Interviewer: What is the target?

Designer: A minor capsid protein from Lactobacillaceae, or possibly one domain of it. The site combines helical surface with neighbouring loops, and the binder is an antibody Fv. All structures and outcomes here come from computation rather than laboratory measurement.

Interviewer: Here is the target sequence: MDLDVQLCNFIRGLGGDAANCGLGFVPANGQLSLQMDPGSKATQTYFNGNQDMAMNFELSLNSDSYKTARDTLNPIADALTNLEELNSADGSFDFDHIEIAGMPFNQLIDNIGNVYWITNFIAYVTKNN

And the starting antibody: VH: EVKLVESGGGLVKPGGSLKLSCAASGFTISKYIMSWVRQTPEKRLEWVVSIYYGGDTSYLDSVKGRFTVSRDNARNILYLQMTSLRSEDTAMYFCARIGGPYTGNFTGMDVWGAGTSVTVSS VL: DVLMTQTPLSLPVSLGDQASISCRSSQTLQLSPGLNLLDWFLQKPGQSPKLLIYKASNRASGVPDRFSGSGSGTDFTLKISRVEAEDLGVYYCFQSRSVPWTFGGGTKLEIK

The predicted pose of the binder on its target:
Amino acid sequence: MDLDVQLCNFIRGLGGDAANCGLGFVPANGQLSLQMDPGSKATQTYFNGNQDMAMNFELSLNSDSYKTARDTLNPIADALTNLEELNSADGSFDFDHIEIAGMPFNQLIDNIGNVYWITNFIAYVTKNN
Amino acid sequence: EVKLVESGGGLVKPGGSLKLSCAASGFTISKYIMSWVRQTPEKRLEWVVSIYYGGDTSYLDSVKGRFTVSRDNARNILYLQMTSLRSEDTAMYFCARIGGPYTGNFTGMDVWGAGTSVTVSS
Amino acid sequence: DVLMTQTPLSLPVSLGDQASISCRSSQTLQLSPGLNLLDWFLQKPGQSPKLLIYKASNRASGVPDRFSGSGSGTDFTLKISRVEAEDLGVYYCFQSRSVPWTFGGGTKLEIK
């Protein structure tokens, strides 16, 4: 299922600070990355074997600036919540919508003092089997 | 039937200004990432600017503050306003589309215009 | 900035030969496993560039199957299995993984 690739492409296509968004890696200083979280779940299974899925994602920015985090993450979160259509390249999913999971973004500091700003969101899709 | 046609190039003095136009047909420019790419007299290709489908932009550092990309979605035209032109800006300027609409899979710069020539000379 | 280095700068071939062009990047072009944001263009004399290959290995619409792209990370190759006269021109690699987007310096394919 290419949902993570298509979401990353959408984010990169917003431009500005989003243009260099990575996929699946912890971001280096000044970088933004999208990751699919464990714990995505089927919410319903249909007779044809298709499944409605709630897919958990994390968008993280490595920066020590709250202003940079706000000015980078909030526009992306707004664009994601307004996204009405997203097409799979291989037909593996049908997109429904995105909801922000909890707070708009949170700060995290790792064991060596790197500062991350994190937006969690849920993408609701039908997985085609 | 998908086409891009550039115009507005010419000869200008250093410090001068030009506005390039790129007329698009066969597709809606606001659904795609659109770019300007230039080719220097030495045949080096250089990405200049992209305008993303939400209207945000990315510029080559050497043109920031001097060049402004914009689009007229109703007329389906991409523009490049160039100011404070330098001899280093002398190039053939191409308009290009990044294939795949914002809701689809990107396929690279799949449509290019024929280009418009800009010469910056004393 | 991502530096793109093409080799060779000039590639003389006979018609029907296999041709191979290398592109190396100073940073990884991988977005995810199996997905590299590296494209190839052909520019014939007096023309604008035309897309040949996108995402390292996918042929653009209308591109003959004698063109193939391969590689990952920082090392990429374009191959032409049997060179035809219409293949003359300058080949450029291009990365869109990181802004600023950058082109290689070009490889001129010359017949005879």
């Amino acid at each position: 299922m290419d949902l993570d690739v298509q979401l990353c492409n959408f984010i990169r296509g917003l431009g500005g600070d989003a243009a260099n968004c990575g996929l699946g890696f912890v971001p280096a200083n000044g970088q933004l990355s999208l990751q699919m979280d464990p714990g995505s779940k089927a919410t319903q299974t249909y007779f044809n074997g298709n499944q409605d899925m709630a897919m958990n994602f994390e968008l993280s920015l490595n920066s020590d600036s709250y202003k940079t985090a706000r000015d980078t993450l909030n526009p992306i979160a707004d664009a994601l919540t307004n996204l009405e259509e997203l097409n799979s390249a291989d037909g593996s999913f049908d997109f429904d919508h995105i909801e922000i999971a909890g707070m708009p973004f949170n700060q995290l500091i790792d064991n060596i003092g790197n500062v991350y700003w994190i937006t969690n969101f849920i993408a609701y899709v039908t997985k085609n089997n | 039937e998908v086409k891009l046609v550039e115009s507005g190039g010419g000869l200008v003095k250093p410090g001068g200004s030009l506005k390039l136009s790129c007329a698009a047909s066969g597709f809606t420019i606001s659904k795609y990432i659109m770019s300007w790419v230039r080719q220097t007299p030495e045949k080096r290709l250089e990405w200049v600017v992209s305008i993303y489908y939400g209207g945000d932009t990315s510029y080559l550092d050497s043109v920031k503050g001097r060049f402004t990309v914009s689009r007229d979605n109703a007329r389906n035209i991409l523009y490049l306003q160039m100011t404070s032109l330098r001899s280093e800006d002398t190039a053939m300027y191409f308009c290009a589309r990044i294939g795949g609409p914002y809701t689809g899979n990107f396929t690279g710069m799949d449509v290019w215009g024929a280009g418009t020539s800009v010469t910056v000379s004393s | 900035d991502v530096l793109m280095t093409q080799t060779p700068l000039s590639l003389p071939v006979s018609l029907g030969d296999q041709a191979s062009i290398s592109c190396r990047s100073s940073q990884t072009l991988q977005l995810s496993p199996g997905l590299n944001l590296l494209d190839w263009f052909l520019q014939k004399p007096g023309q604008s560039p035309k897309l040949l290959i996108y995402k390292a290995s996918n042929r653009a619409s209308g591109v003959p199957d004698r063109f193939s792209g391969s590689g990952s990370g920082t090392d990429f190759t374009l191959k032409i299995s049997r060179v035809e006269a219409e293949d003359l021109g300058v080949y450029y690699c291009f990365q869109s993984r990181s802004v600023p987007w950058t082109f290689g310096g070009g490889t001129k394919l010359e017949i005879k």

Numbering is sequential along each chain. H: marks the heavy chain, L: the light chain, and target residues have no prefix. How do they meet?

Designer: CDR-H2 lies against G13, L14 and G15, where a target helix ends. CDR-H3 reaches N9 and the loop carrying E85, N87 and A89. CDR-L1 covers V5, C8, G22 and L23, while CDR-L3 hydrogen bonds through its backbone to R12 and N20.

Interviewer: The first step is L:S98P, in CDR-L3. What happens?

Designer: The variant is predicted to bind more weakly. The serine grazes R12 and N20, the proline only N20. Although H:I33 gains contact with G13, L:V99 stops resting against N20. Proline may constrain a loop that binds through its backbone. The starting design remains the baseline.

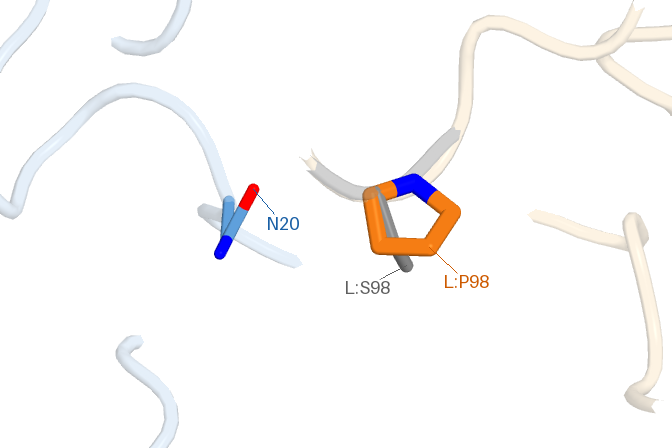
L:S98P near N20, with the old side chain in gray, the new one in orange and target residues in blue. Dashes in these pictures mark polar contacts in a single prediction; only those that persist from model to model count as bonds in the text.

Interviewer: What about H:N105D, in CDR-H3, together with L:S98M?

Designer: The modelled interaction gets stronger, and both enter the baseline. H:D105 sits against A89, as the asparagine does. The longer, flexible L:M98 makes fuller contact with N20, while L:V99 gives up its packing there. Methionine's reach may help, but neither mutation can be credited alone.

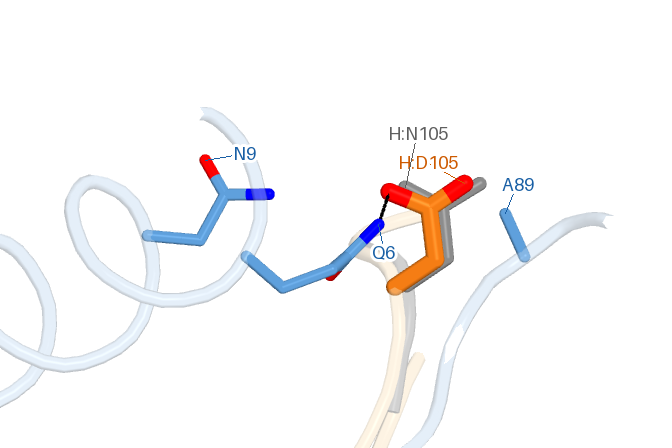
H:N105D with target residues Q6, N9 and A89.

Interviewer: Next, H:D105P with L:L37F, in CDR-L1?

Designer: Predicted binding is about the same, so neither is kept. Proline preserves the A89 contact, and the phenylalanine ring lies against R12, which leucine only brushes. H:Y102 gains contact with L83, and a backbone hydrogen bond to N87 passes from H:T103 to H:G104. Gains and losses may cancel.

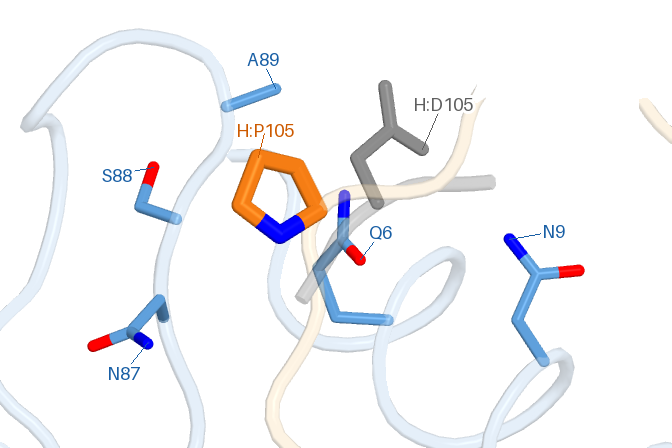
H:D105P with target residues Q6, N9, N87, S88 and A89.

Interviewer: And H:G54L, in CDR-H2?

Designer: This is expected to be a stronger binder. Glycine has no consistent target contact, whereas leucine settles against L14. Bringing two hydrophobic side chains together shields them from water, which plausibly explains the gain. H:L54 joins the baseline.

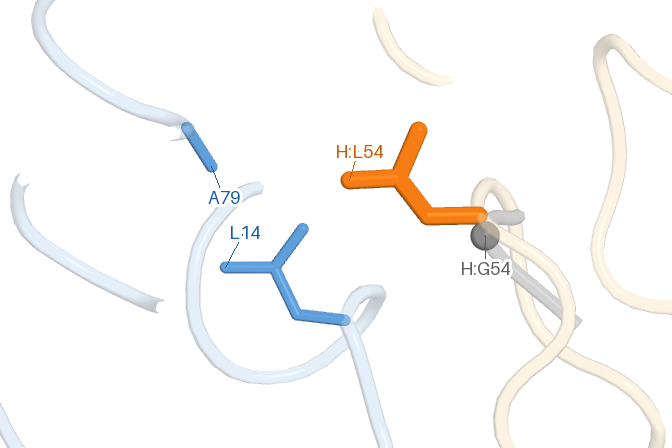
H:G54L with target residues L14 and A79.

Interviewer: What does L:R97Y do in CDR-L3?

Designer: The modelled interaction hardly changes. Tyrosine removes a positive charge near the positive R12, keeps the backbone hydrogen bond to it and reaches P27. However, arginine's bond to the N20 backbone disappears, as does the contact between L:S32 and L23. It looks like an even trade, and arginine stays.

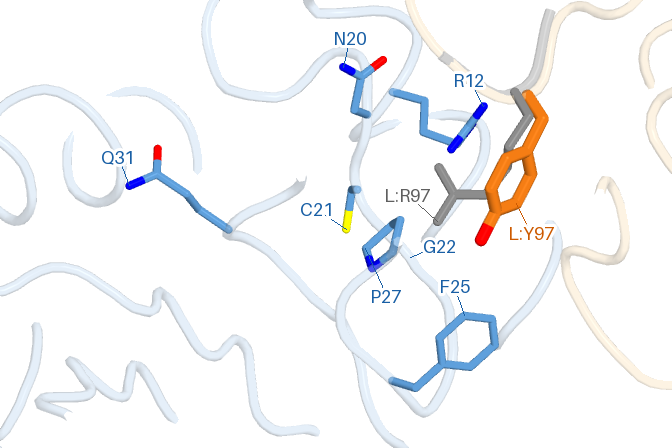
L:R97Y with target residues including R12, N20 and P27.

Interviewer: How about L:V99T, in the same loop?

Designer: It is predicted to bind about as tightly as the baseline. Threonine resembles valine in shape and keeps the backbone hydrogen bond to N20, adding another through its hydroxyl. That bond may simply replace one with water. The mutation is dropped.

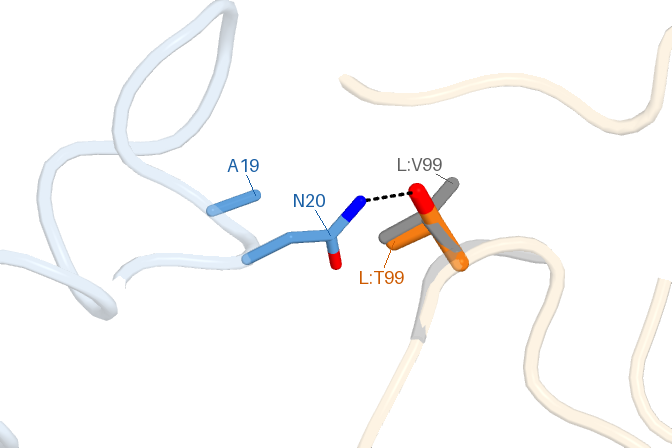
L:V99T with target residues A19 and N20.

Interviewer: What comes of combining L:L35N, in CDR-L1, with L:S96T, in CDR-L3?

Designer: No real change in predicted binding, and neither is retained. Asparagine loses most of leucine's contact with V5. L:T96 bonds to R12 just as serine does, using backbone atoms that both share.

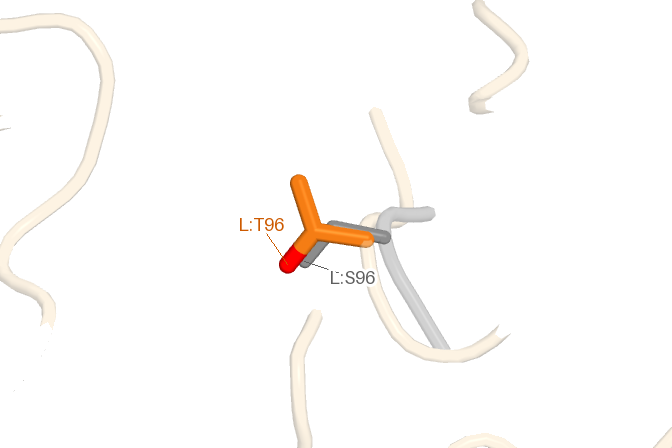
L:S96T, with no target residue close enough to be drawn.

Interviewer: And L:L35N alone?

Designer: Again the modelled interaction holds level. The polar asparagine only skims V5, so leucine's hydrophobic contact there apparently contributes little. This also suggests that L:S96T hides no sizeable effect in the pair. The baseline keeps leucine.

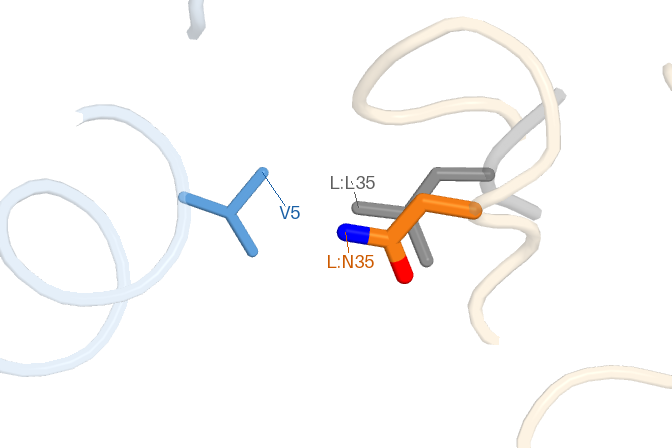
L:L35N with target residue V5.

Interviewer: Back in CDR-H2, what about H:Y53N?

Designer: It is expected to be a far weaker binder and is discarded. Tyrosine lies against G13, and their backbones share a hydrogen bond. Glycine leaves the helix surface open to a broad ring, which may help seat the whole loop. With asparagine, the complex cannot be placed reliably, so its contacts are unknown.

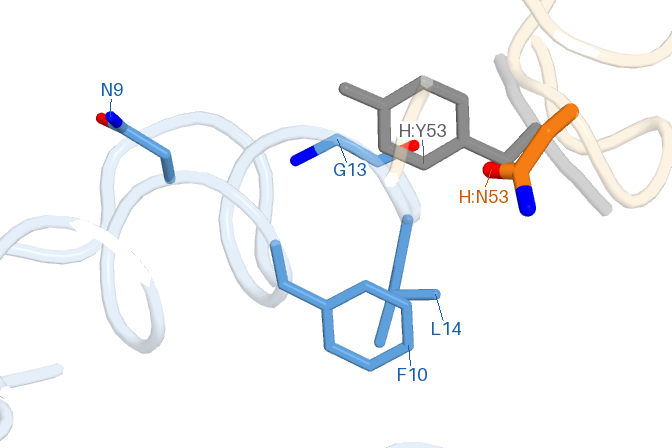
H:Y53N laid onto the earlier design's pose, with target residues N9, F10, G13 and L14.

Interviewer: What happens with H:Y102Q, in CDR-H3, plus L:S96N?

Designer: The pair is predicted to bind much like the baseline, which stands. Tyrosine touches F10 and L83, while glutamine keeps only F10. H:T103 gains a hydrogen bond to N87, and L:N96 preserves the backbone bond to R12. In this combination, at least, the ring seems dispensable.

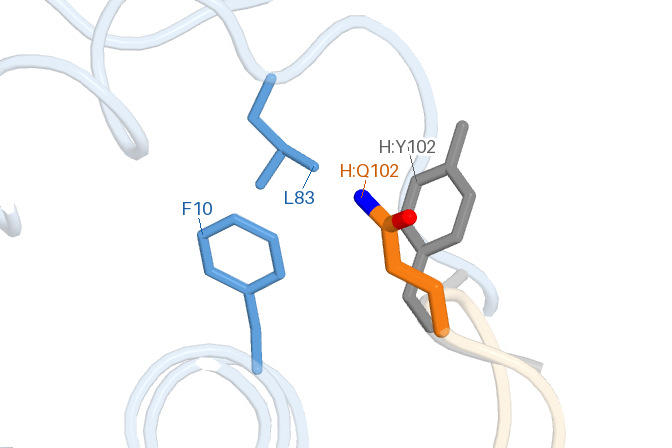
H:Y102Q with target residues F10 and L83.

Interviewer: And H:Y52F, in CDR-H2?

Designer: Expected binding is essentially unchanged. Both rings cover G13, L14 and G15, and phenylalanine also meets A19. The ring probably matters more than the hydroxyl. With nothing gained, tyrosine remains.

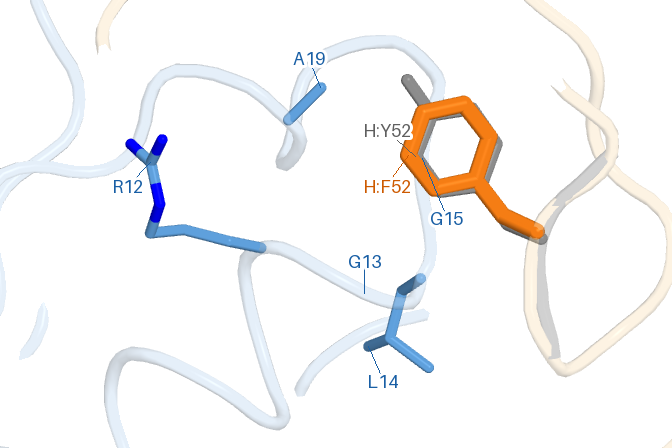
H:Y52F with target residues R12, G13, L14, G15 and A19.

Interviewer: What does H:G104S do in CDR-H3?

Designer: The variant is predicted to bind more tightly. Glycine makes only glancing contact with Q6 and N87, whereas serine hydrogen bonds to N87. A small hydroxyl suits that amide, and replacing glycine may also steady the loop. This becomes the baseline.

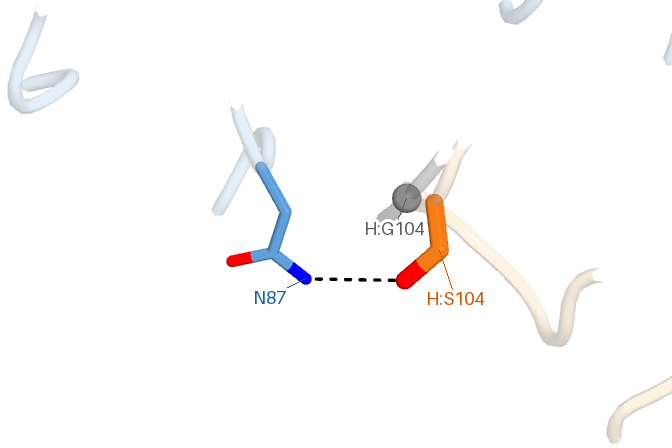
H:G104S with target residue N87.

Interviewer: How does H:F106Y fare, further along that loop?

Designer: The modelled interaction is about as strong as before. Phenylalanine rests on N9, while tyrosine hardly reaches it and shows no new hydrogen bond. The contacts don't explain why that costs nothing. H:F106 stays.

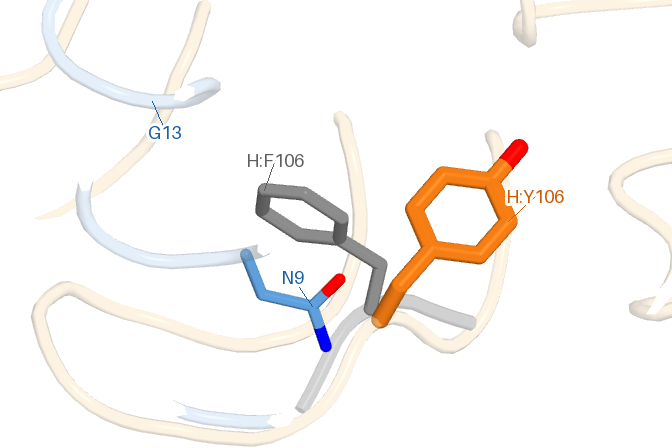
H:F106Y with target residues N9 and G13.

Interviewer: And H:D56N, in CDR-H2?

Designer: Predicted binding stays level. Asparagine keeps the G15 contact and, being a hydrogen bond donor, bonds to the L14 backbone. Meanwhile the backbone bond between H:Y53 and G13 is lost, perhaps offsetting it. The baseline keeps aspartate.

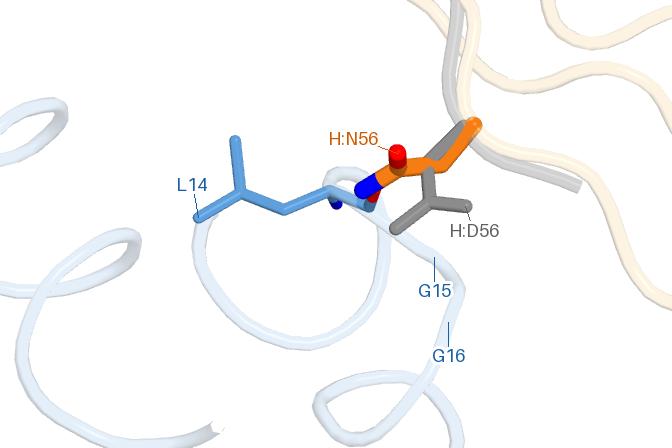
H:D56N with target residues L14, G15 and G16.

Interviewer: What about H:L54S together with H:Y102W?

Designer: The modelled interaction gets weaker, so both are rejected. Serine still touches L14 and bonds to its backbone, but offers less hydrophobic surface. Tryptophan meets F10 as tyrosine does, and L:L31 loses contact with R12. Giving up leucine is a plausible cause, though the bulkier tryptophan could also be responsible.

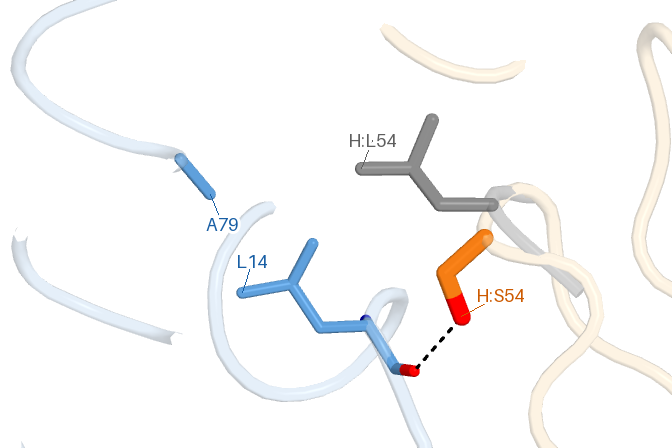
H:L54S with target residues L14 and A79.

Interviewer: Which design comes out best overall?

Designer: The one carrying H:G54L, H:G104S, H:N105D and L:S98M. It is predicted to bind far more tightly than the start, with a confidently modelled interface in which H:D105 also hydrogen bonds to Q6 and N9.

Its sequence is: VH: EVKLVESGGGLVKPGGSLKLSCAASGFTISKYIMSWVRQTPEKRLEWVVSIYYLGDTSYLDSVKGRFTVSRDNARNILYLQMTSLRSEDTAMYFCARIGGPYTSDFTGMDVWGAGTSVTVSS VL: DVLMTQTPLSLPVSLGDQASISCRSSQTLQLSPGLNLLDWFLQKPGQSPKLLIYKASNRASGVPDRFSGSGSGTDFTLKISRVEAEDLGVYYCFQSRMVPWTFGGGTKLEIK

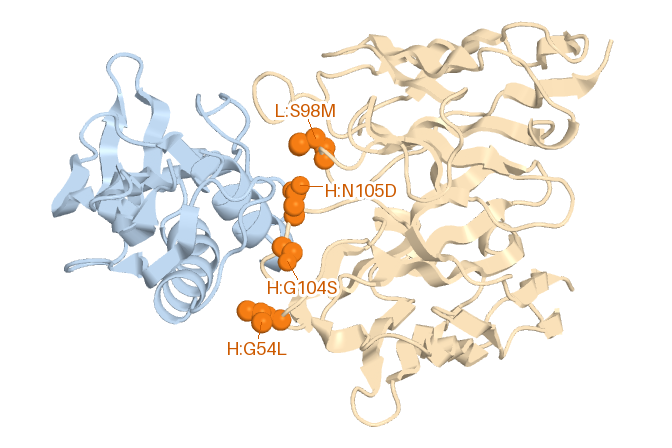
The final complex, with the target in pale blue, the binder in pale orange and side chains that differ from the start as orange spheres.

Interviewer: So what does this target want from a binder?

Designer: The predictions favor aromatic and hydrophobic cover over G13, L14 and G15: tyrosine at H:53, either tyrosine or phenylalanine at H:52, and leucine at H:54. Facing N87, they favor a small hydrogen bonding side chain, H:S104, beside the backbone bond from H:T103. H:D105 and L:M98 are favored as a pair, although the aspartate may be replaceable.

On the light chain, the modelled interface rests on L:L31 against C8, R12, G22 and L23, and on CDR-L3 backbone bonds to R12 and N20, which survive several side chain swaps. The predictions argue against proline at L:98, the H:L54S and H:Y102W combination, and above all asparagine in place of H:Y53. An extra hydrogen bond or one less charge clash does not by itself ensure tighter predicted binding.